The target was a polyketide cyclase/dehydrase from Bacteroidales.

Target sequence: MQKFESEIKQLSAPQVRVYEKFSDLRNLQALRERLNDPLVQEKMQAALSDEQVAEAKKQLETLTFDADNVTIQSPVGQVTLTVVEREEPKLIKFESAGSPVPLNLWIQIMPSGEGSKLKVTIGAEVNMFMRAMVAKPLKKAADGLANMLSAVAID

Starting minibinder: SLEFIRRMYRLLGFLVRLLQLLGGFDQEDTARFDLSIDDDVDDDEARRELEEAAESDDFDPETRQYFKEVAESDDAELRRFFRATLLEERAQ

Computed backbone of the complex, before any changes:
Amino acid sequence: MQKFESEIKQLSAPQVRVYEKFSDLRNLQALRERLNDPLVQEKMQAALSDEQVAEAKKQLETLTFDADNVTIQSPVGQVTLTVVEREEPKLIKFESAGSPVPLNLWIQIMPSGEGSKLKVTIGAEVNMFMRAMVAKPLKKAADGLANMLSAVAID
Amino acid sequence: SLEFIRRMYRLLGFLVRLLQLLGGFDQEDTARFDLSIDDDVDDDEARRELEEAAESDDFDPETRQYFKEVAESDDAELRRFFRATLLEERAQ
Repeated sequence: MQKFESEIKQLSAPQVRVYEKFSDLRNLQALRERLNDPLVQEKMQAALSDEQVAEAKKQLETLTFDADNVTIQSPVGQVTLTVVEREEPKLIKFESAGSPVPLNLWIQIMPSGEGSKLKVTIGAEVNMFMRAMVAKPLKKAADGLANMLSAVAID
Repeated sequence: SLEFIRRMYRLLGFLVRLLQLLGGFDQEDTARFDLSIDDDVDDDEARRELEEAAESDDFDPETRQYFKEVAESDDAELRRFFRATLLEERAQ
């Protein structure tokens, strides 16, 4: 298992509140609404072609959540992340289904003063060259997930 | 197999684009992220480099087979991606 860790994000909310937000994945429905944020739209237009924006929006509309699962329709078929471990209030672990290689995701939450800090880790079952192939994308994915979760946790 | 590699490439590209769309990157990471390489390498050159790597003792048999399958594929973008990965490995 090769692991790729996000930068650590500082959050104003206490650990217990952050854990409660992320432990029930229905609380993450707001992620689809981020497309309406003018700052997000500005970054998106700067980073992606119009065709890429349109395609990503269609795929985002397939994003669904229930208490234990997040599911999206991807170019490789349906991909699901399922919660397989909860260590209240500090850890939520996921396993993938439908991905080409087994993937794991960890959300780790620790106290930090009156607030908390957050780290996201992606694990992938890949060999040495495949590790080189996925390292940059998965590191960026871990950082991107940490950023998004930080933005949602504020509320 | 080639199908496995293509699925990995497509999933990685999808993940990066999705997270860019959701605004998941910092201000200092406003640069465009994709799996494409901005190097304008001739596809015939990329193919030859992967064919050479497929015969190299630097890699195990499974990795050499991946290089061969990508070099022989009809996917020039995948060849450029594998070439870029190979160059990154050699630069370390």

All structures and binding outcomes described here came from prediction, and none was measured.

Round 1 made L21I+F33D, which ranked better than the starting design and became the incumbent. In the binder's first helix, Leu21 had rested against target Met44, Ala56 and Leu60, whereas isoleucine met Met44 and Leu48. In the second helix, Phe33 had lain against target Lys140, and aspartate found no lasting partner. Because the mutations came together, the gain could not be assigned to either.

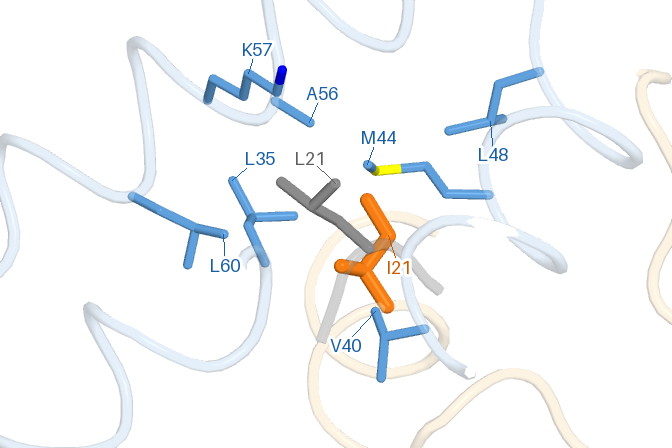
L21I near target Met44, Leu48, Ala56 and Leu60, with the old side chain gray, the new one orange and target residues blue. Only one of the repeated predictions is pictured each time, with dashes for its possible hydrogen bonds; a bond that most other predictions lack is treated as absent in the text.

In round 2, L22W was predicted to impair binding. Leu22, in the binder's first helix, sat among target Arg34, Leu60 and Met148, with a backbone hydrogen bond to Arg34. Tryptophan kept all this and reached target Leu31 and Leu63, but the following binder loop lost its hydrogen bond to target Lys43 and its contact with Met44. The bulky ring may have been accommodated at the loop's expense.

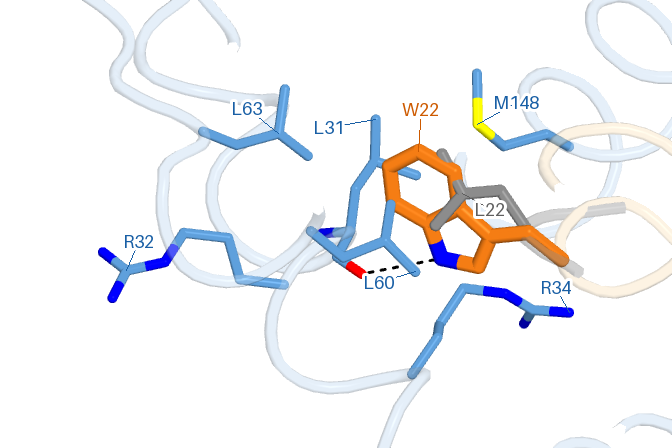
L22W with target Leu31, Arg34, Leu60, Leu63 and Met148.

Round 3 tried L22F+D60H, which came out far behind in the prediction. Phenylalanine added contacts with target Leu35 and Val40 but lacked the backbone hydrogen bond to Arg34. Binder position 60, in a loop, had no persistent target contact as either aspartate or histidine. This round alone could not divide the loss between the mutations.

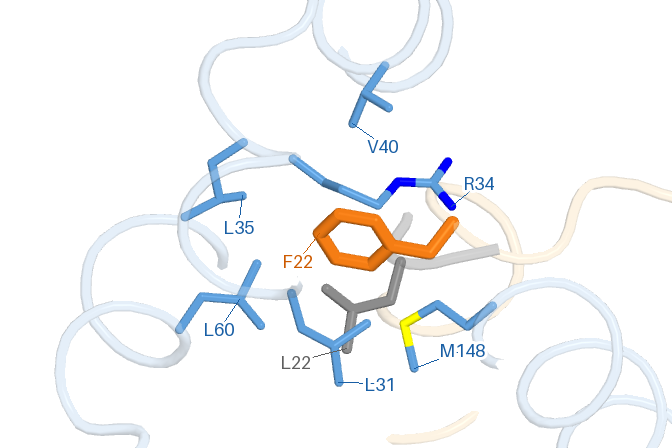
L22F with target Arg34, Leu35, Val40, Leu60 and Met148.

Round 4 made L22F alone, and it ranked worse. The ring touched target Leu60 and Met148 but let go of Arg34, and the backbone of binder Gly24 no longer bonded to target Lys43. As with tryptophan, an aromatic side chain seemed to fit less well than leucine. The drop was smaller than in round 3, suggesting that D60H had carried a cost of its own.

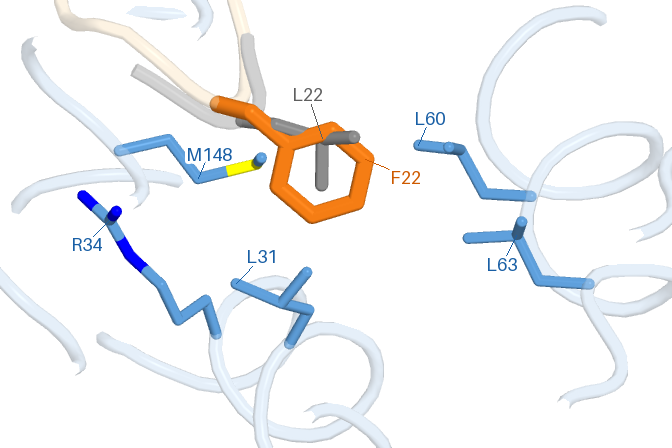
L22F with target Leu31, Arg34, Leu60, Leu63 and Met148.

V16A, in round 5, gave a poorer predicted binder. From the binder's first helix, Val16 had touched target Pro137 and Lys140, and alanine held neither. A lone methyl group was probably too short to cover the proline ring and the nonpolar stem of the lysine.

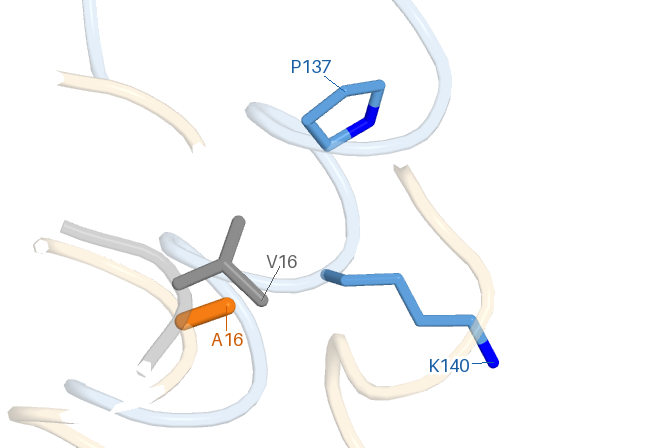
V16A beside target Pro137 and Lys140.

Round 6 introduced S36G, which was predicted to improve binding and joined L21I+F33D in the incumbent. Ser36, in a binder loop, had no stable target contact, and glycine only grazed target Lys136. Elsewhere, binder Ile5 and Met8 gained target Met133 and binder Leu15 regained Ala141, while some other contacts lapsed. Glycine's backbone freedom may have let the binder settle differently, but its own contacts did not explain the gain.

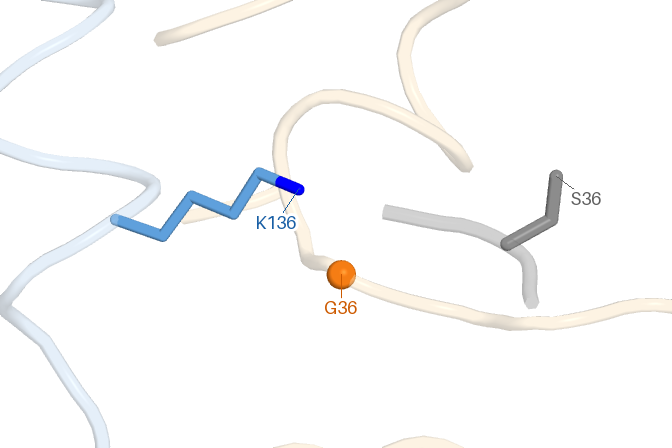
S36G near target Lys136, with the old binder laid onto the new pose.

In round 7, L18V+F67I ranked far worse. Leu18, in the binder's first helix, had spanned target Leu60 and Ile72, and the shorter valine reached only Leu60. Phe67, in the fourth helix, had leaned on target Phe129, a contact isoleucine did not maintain. Both mutations removed nonpolar surface and put a beta-branched residue in a helix, so either could have been responsible.

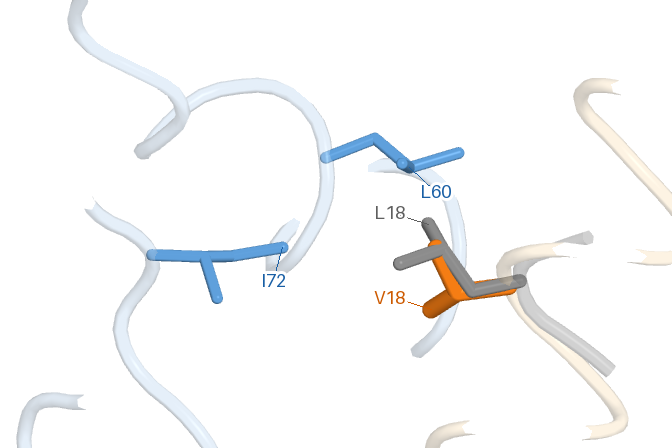
L18V with target Leu60 and Ile72.

Round 8 tested L11F+F67E, which was predicted to bind far more weakly. At position 11 of the binder's first helix, phenylalanine kept leucine's contacts with target Val76 and Pro100 and added Ser99 and Leu103. Glutamate at binder position 67 lost target Phe129. Crowding by the new ring and a charge in a formerly hydrophobic spot were both plausible causes, and neither was isolated.

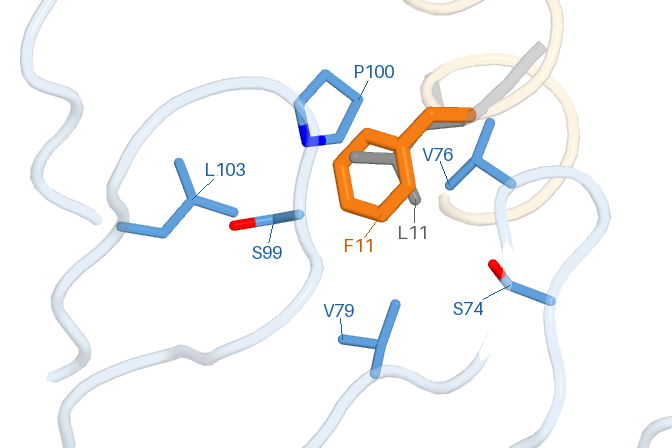
L11F with target Val76, Ser99, Pro100 and Leu103.

F82L, in round 9, came out far behind in the prediction. Phe82, in the binder's fifth helix, had lain against target Phe129. The variant could not be placed reliably on the target, so leucine's contacts were unknown. The aromatic ring may have mattered both for meeting Phe129 and for holding this part of the binder in shape.

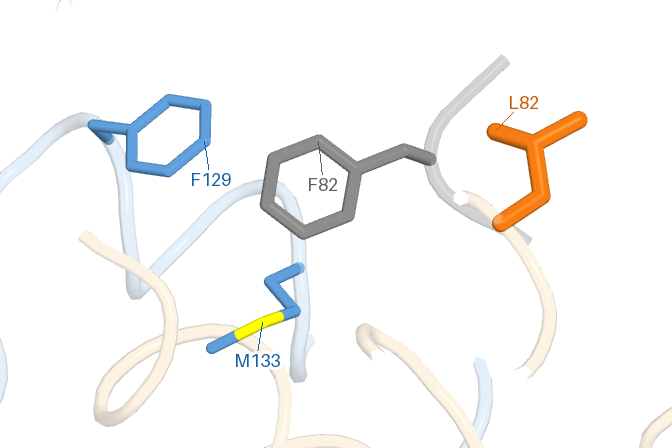
F82L near target Phe129 and Met133, with the variant laid onto the earlier design's pose.

Round 10 made F14T, a far poorer predicted binder. Phe14, in the binder's first helix, had covered target Gln59, Ile72, Ser74 and Pro75, of which threonine retained only Pro75. Nearby binder Leu18 also slipped off Ile72. A broad ring apparently bridged this meeting of target helix, strand and loop in a way a small polar side chain could not.

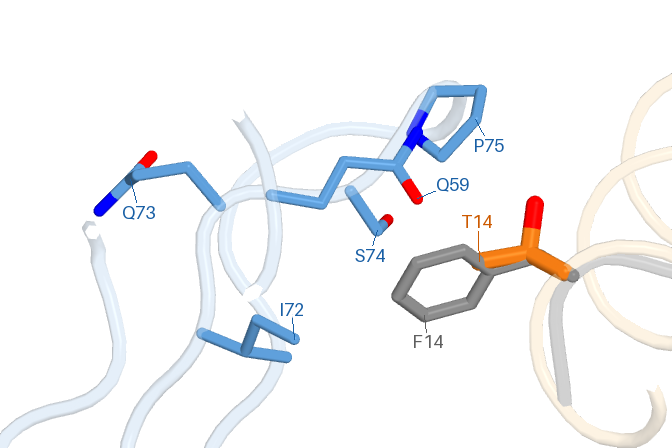
F14T with target Gln59, Ile72, Ser74 and Pro75.

In round 11, F4M+F14T ranked far worse. Near the start of the binder's first helix, methionine kept the contacts Phe4 had made with target Pro100, Val101 and Met130. Binder Thr14 again touched only target Pro75. Since F14T alone had caused a large loss, the result said little about F4M.

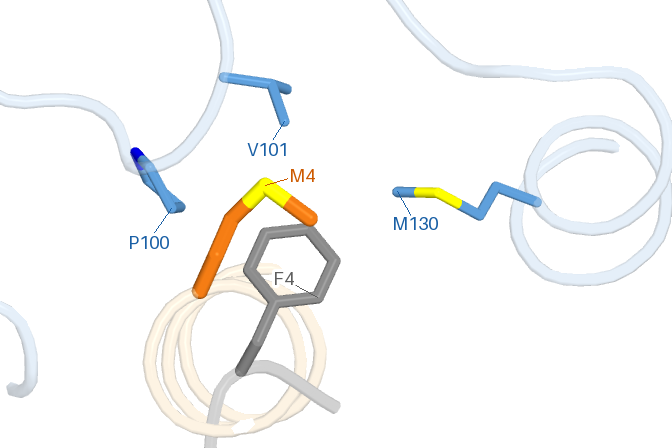
F4M with target Pro100, Val101 and Met130.

Round 12 tried L12S, which was predicted to impair binding greatly. Leu12, in the binder's first helix, had nestled against Val134, Pro137 and Leu138 on a target helix. Serine reached only Pro137, probably leaving a hydrophobic patch poorly covered and putting a hydroxyl where it had no good partner.

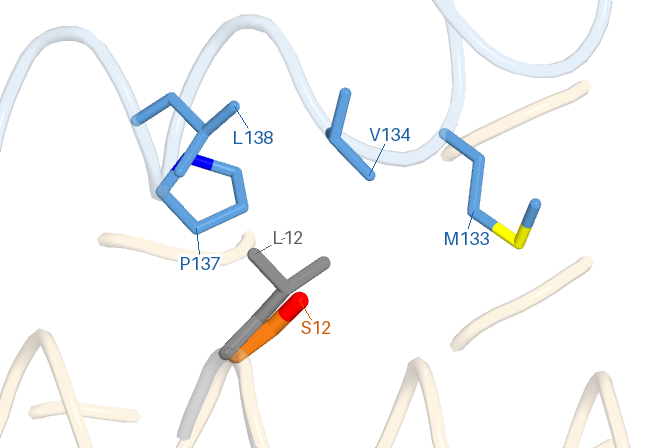
L12S with target Val134, Pro137 and Leu138.

With F82W, in round 13, the design was predicted to bind far more weakly. Tryptophan stayed on target Phe129 and added Met133, while binder Ile5 lost Met133, Leu15 lost target Ala141 and Asp33 lost its backbone hydrogen bond to target Lys136. The larger ring may have displaced its neighbors. Taken with F82L, this suggested a site closely matched to the size and shape of phenylalanine.

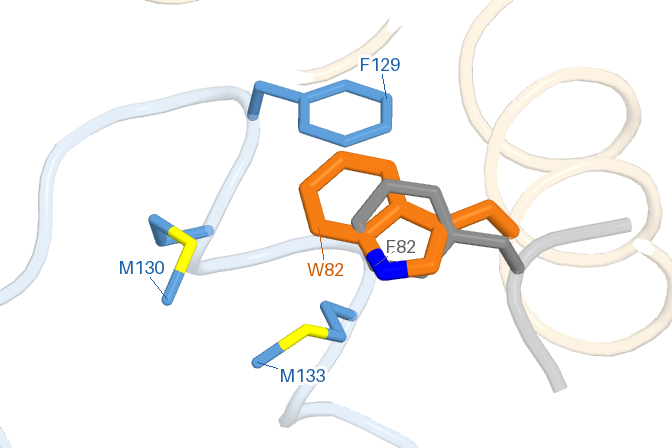
F82W with target Phe129, Met130 and Met133.

Round 14 tested R7N+F14S, which came out far behind in the prediction. Arg7, in the binder's first helix, had stretched along target Val76 and Pro100, and asparagine kept only Val76. Binder Ser14 hydrogen-bonded to target Gln59 and touched Pro75, but gave up Ile72 and Ser74. The result agreed with a need for bulk at position 14, although R7N may also have contributed.

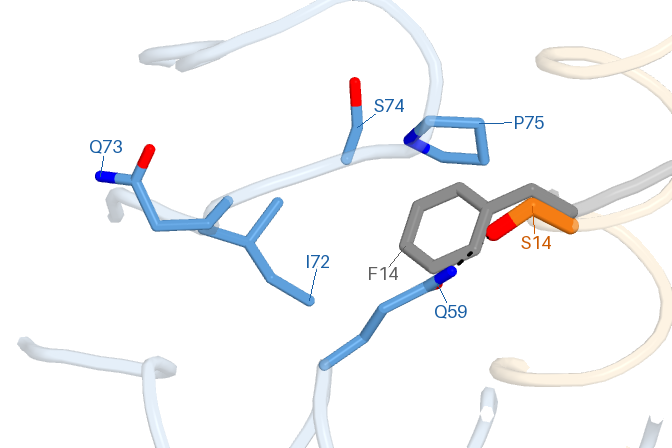
F14S with target Gln59, Ile72, Ser74 and Pro75.

In round 15, E89L was predicted to bind more tightly and was carried into the incumbent. Glu89, in the binder's fifth helix, had only brushed target Met128, Phe129 and Ala132, whereas leucine settled against Phe129 and Ala132. A hydrophobic side chain probably suited this nonpolar patch better than a carboxylate, even though binder Phe67 and Thr85 lost their contacts with Phe129.

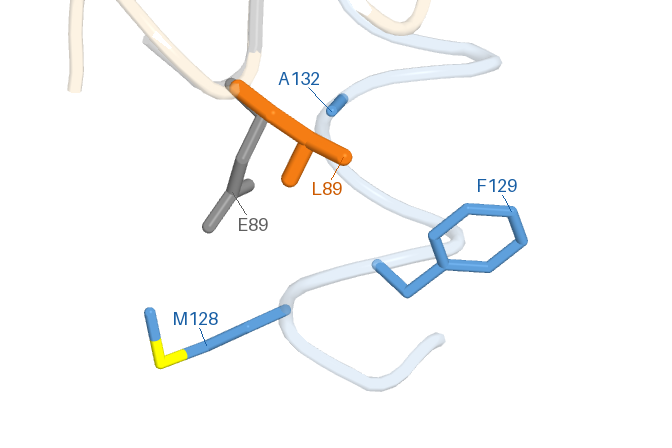
E89L with target Met128, Phe129 and Ala132.

Round 16 made L11I+F25M, a far poorer predicted binder. Isoleucine did not sustain the contacts of binder Leu11 with target Val76 and Pro100. In the loop after the binder's first helix, Phe25 had lain across target Val40, Lys43 and Met44, while methionine met Asn147 instead. Each mutation gave up a largely nonpolar patch, and their shares of the loss were unresolved.

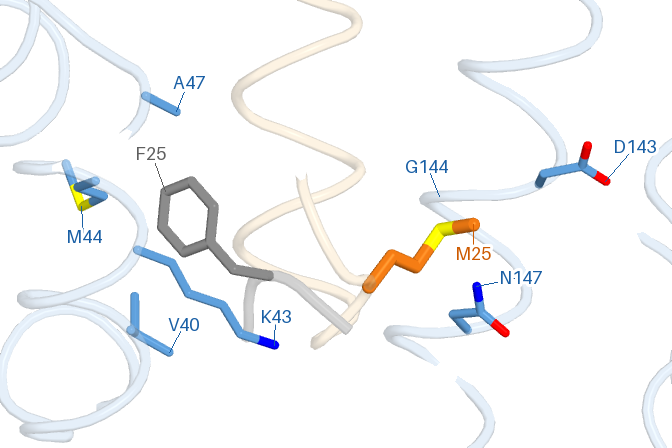
F25M with target Val40, Lys43, Met44 and Asn147.

Round 17 applied L22F to the incumbent carrying S36G and E89L, and it ranked worse. Phenylalanine touched target Arg34, Leu60 and Met148 and exchanged Leu31 for Leu35, but the backbone hydrogen bond to Arg34 disappeared. Tryptophan had kept that bond and still ranked worse, so excess bulk was the likelier common cause.

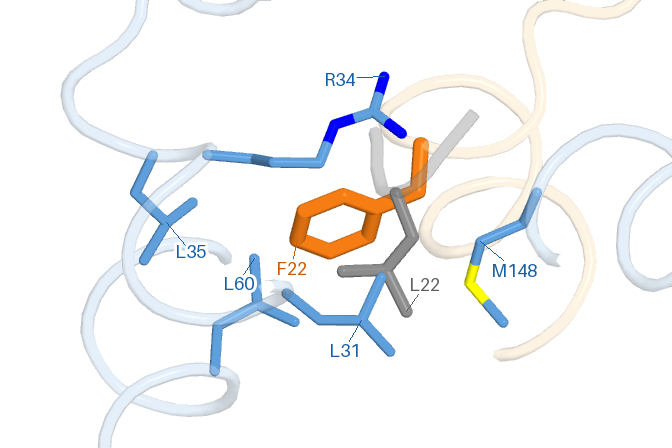
L22F with target Leu31, Arg34, Leu35, Leu60 and Met148.

The best design of the series carried L21I+F33D+S36G+E89L. It ranked far better than the start, and its interface was predicted with confidence.

Final minibinder: SLEFIRRMYRLLGFLVRLLQILGGFDQEDTARDDLGIDDDVDDDEARRELEEAAESDDFDPETRQYFKEVAESDDAELRRFFRATLLELRAQ

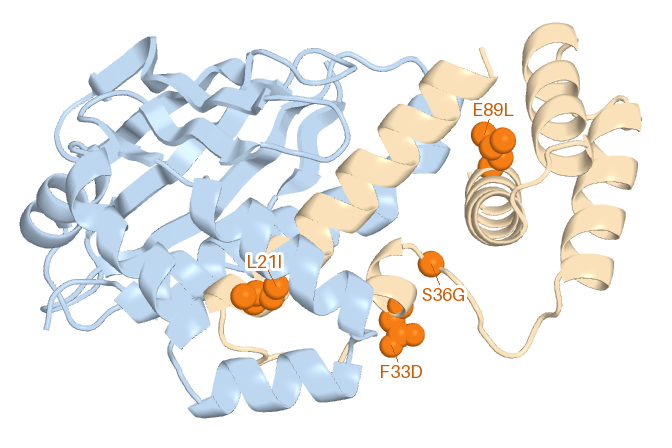
The whole final complex, with the target pale blue, the binder pale orange and the side chains that differ from the start as orange spheres.

Against this target, the predictions favored a first helix with a closely fitted hydrophobic face. Single mutations supported a broad ring at binder position 14 over target Ile72 and Pro75, leucine at 12 against target Val134, Pro137 and Leu138, and valine over alanine at 16. At binder position 22, beside target Arg34, Leu60 and Met148, they favored leucine over either aromatic tried. Binder Leu11, Leu18 and Phe25 also looked worth keeping, though they were changed only in pairs, as were Ile21 and Asp33 in the final design.

Around target Phe129, Ala132 and Met133, the predictions favored a second nonpolar surface, with phenylalanine at binder position 82 and leucine at 89. They also preferred glycine to serine in the binder loop at 36. They disfavored small or polar replacements on the hydrophobic face, a smaller or larger side chain at 82, and added bulk at 22, even when the bigger residue touched more of the target.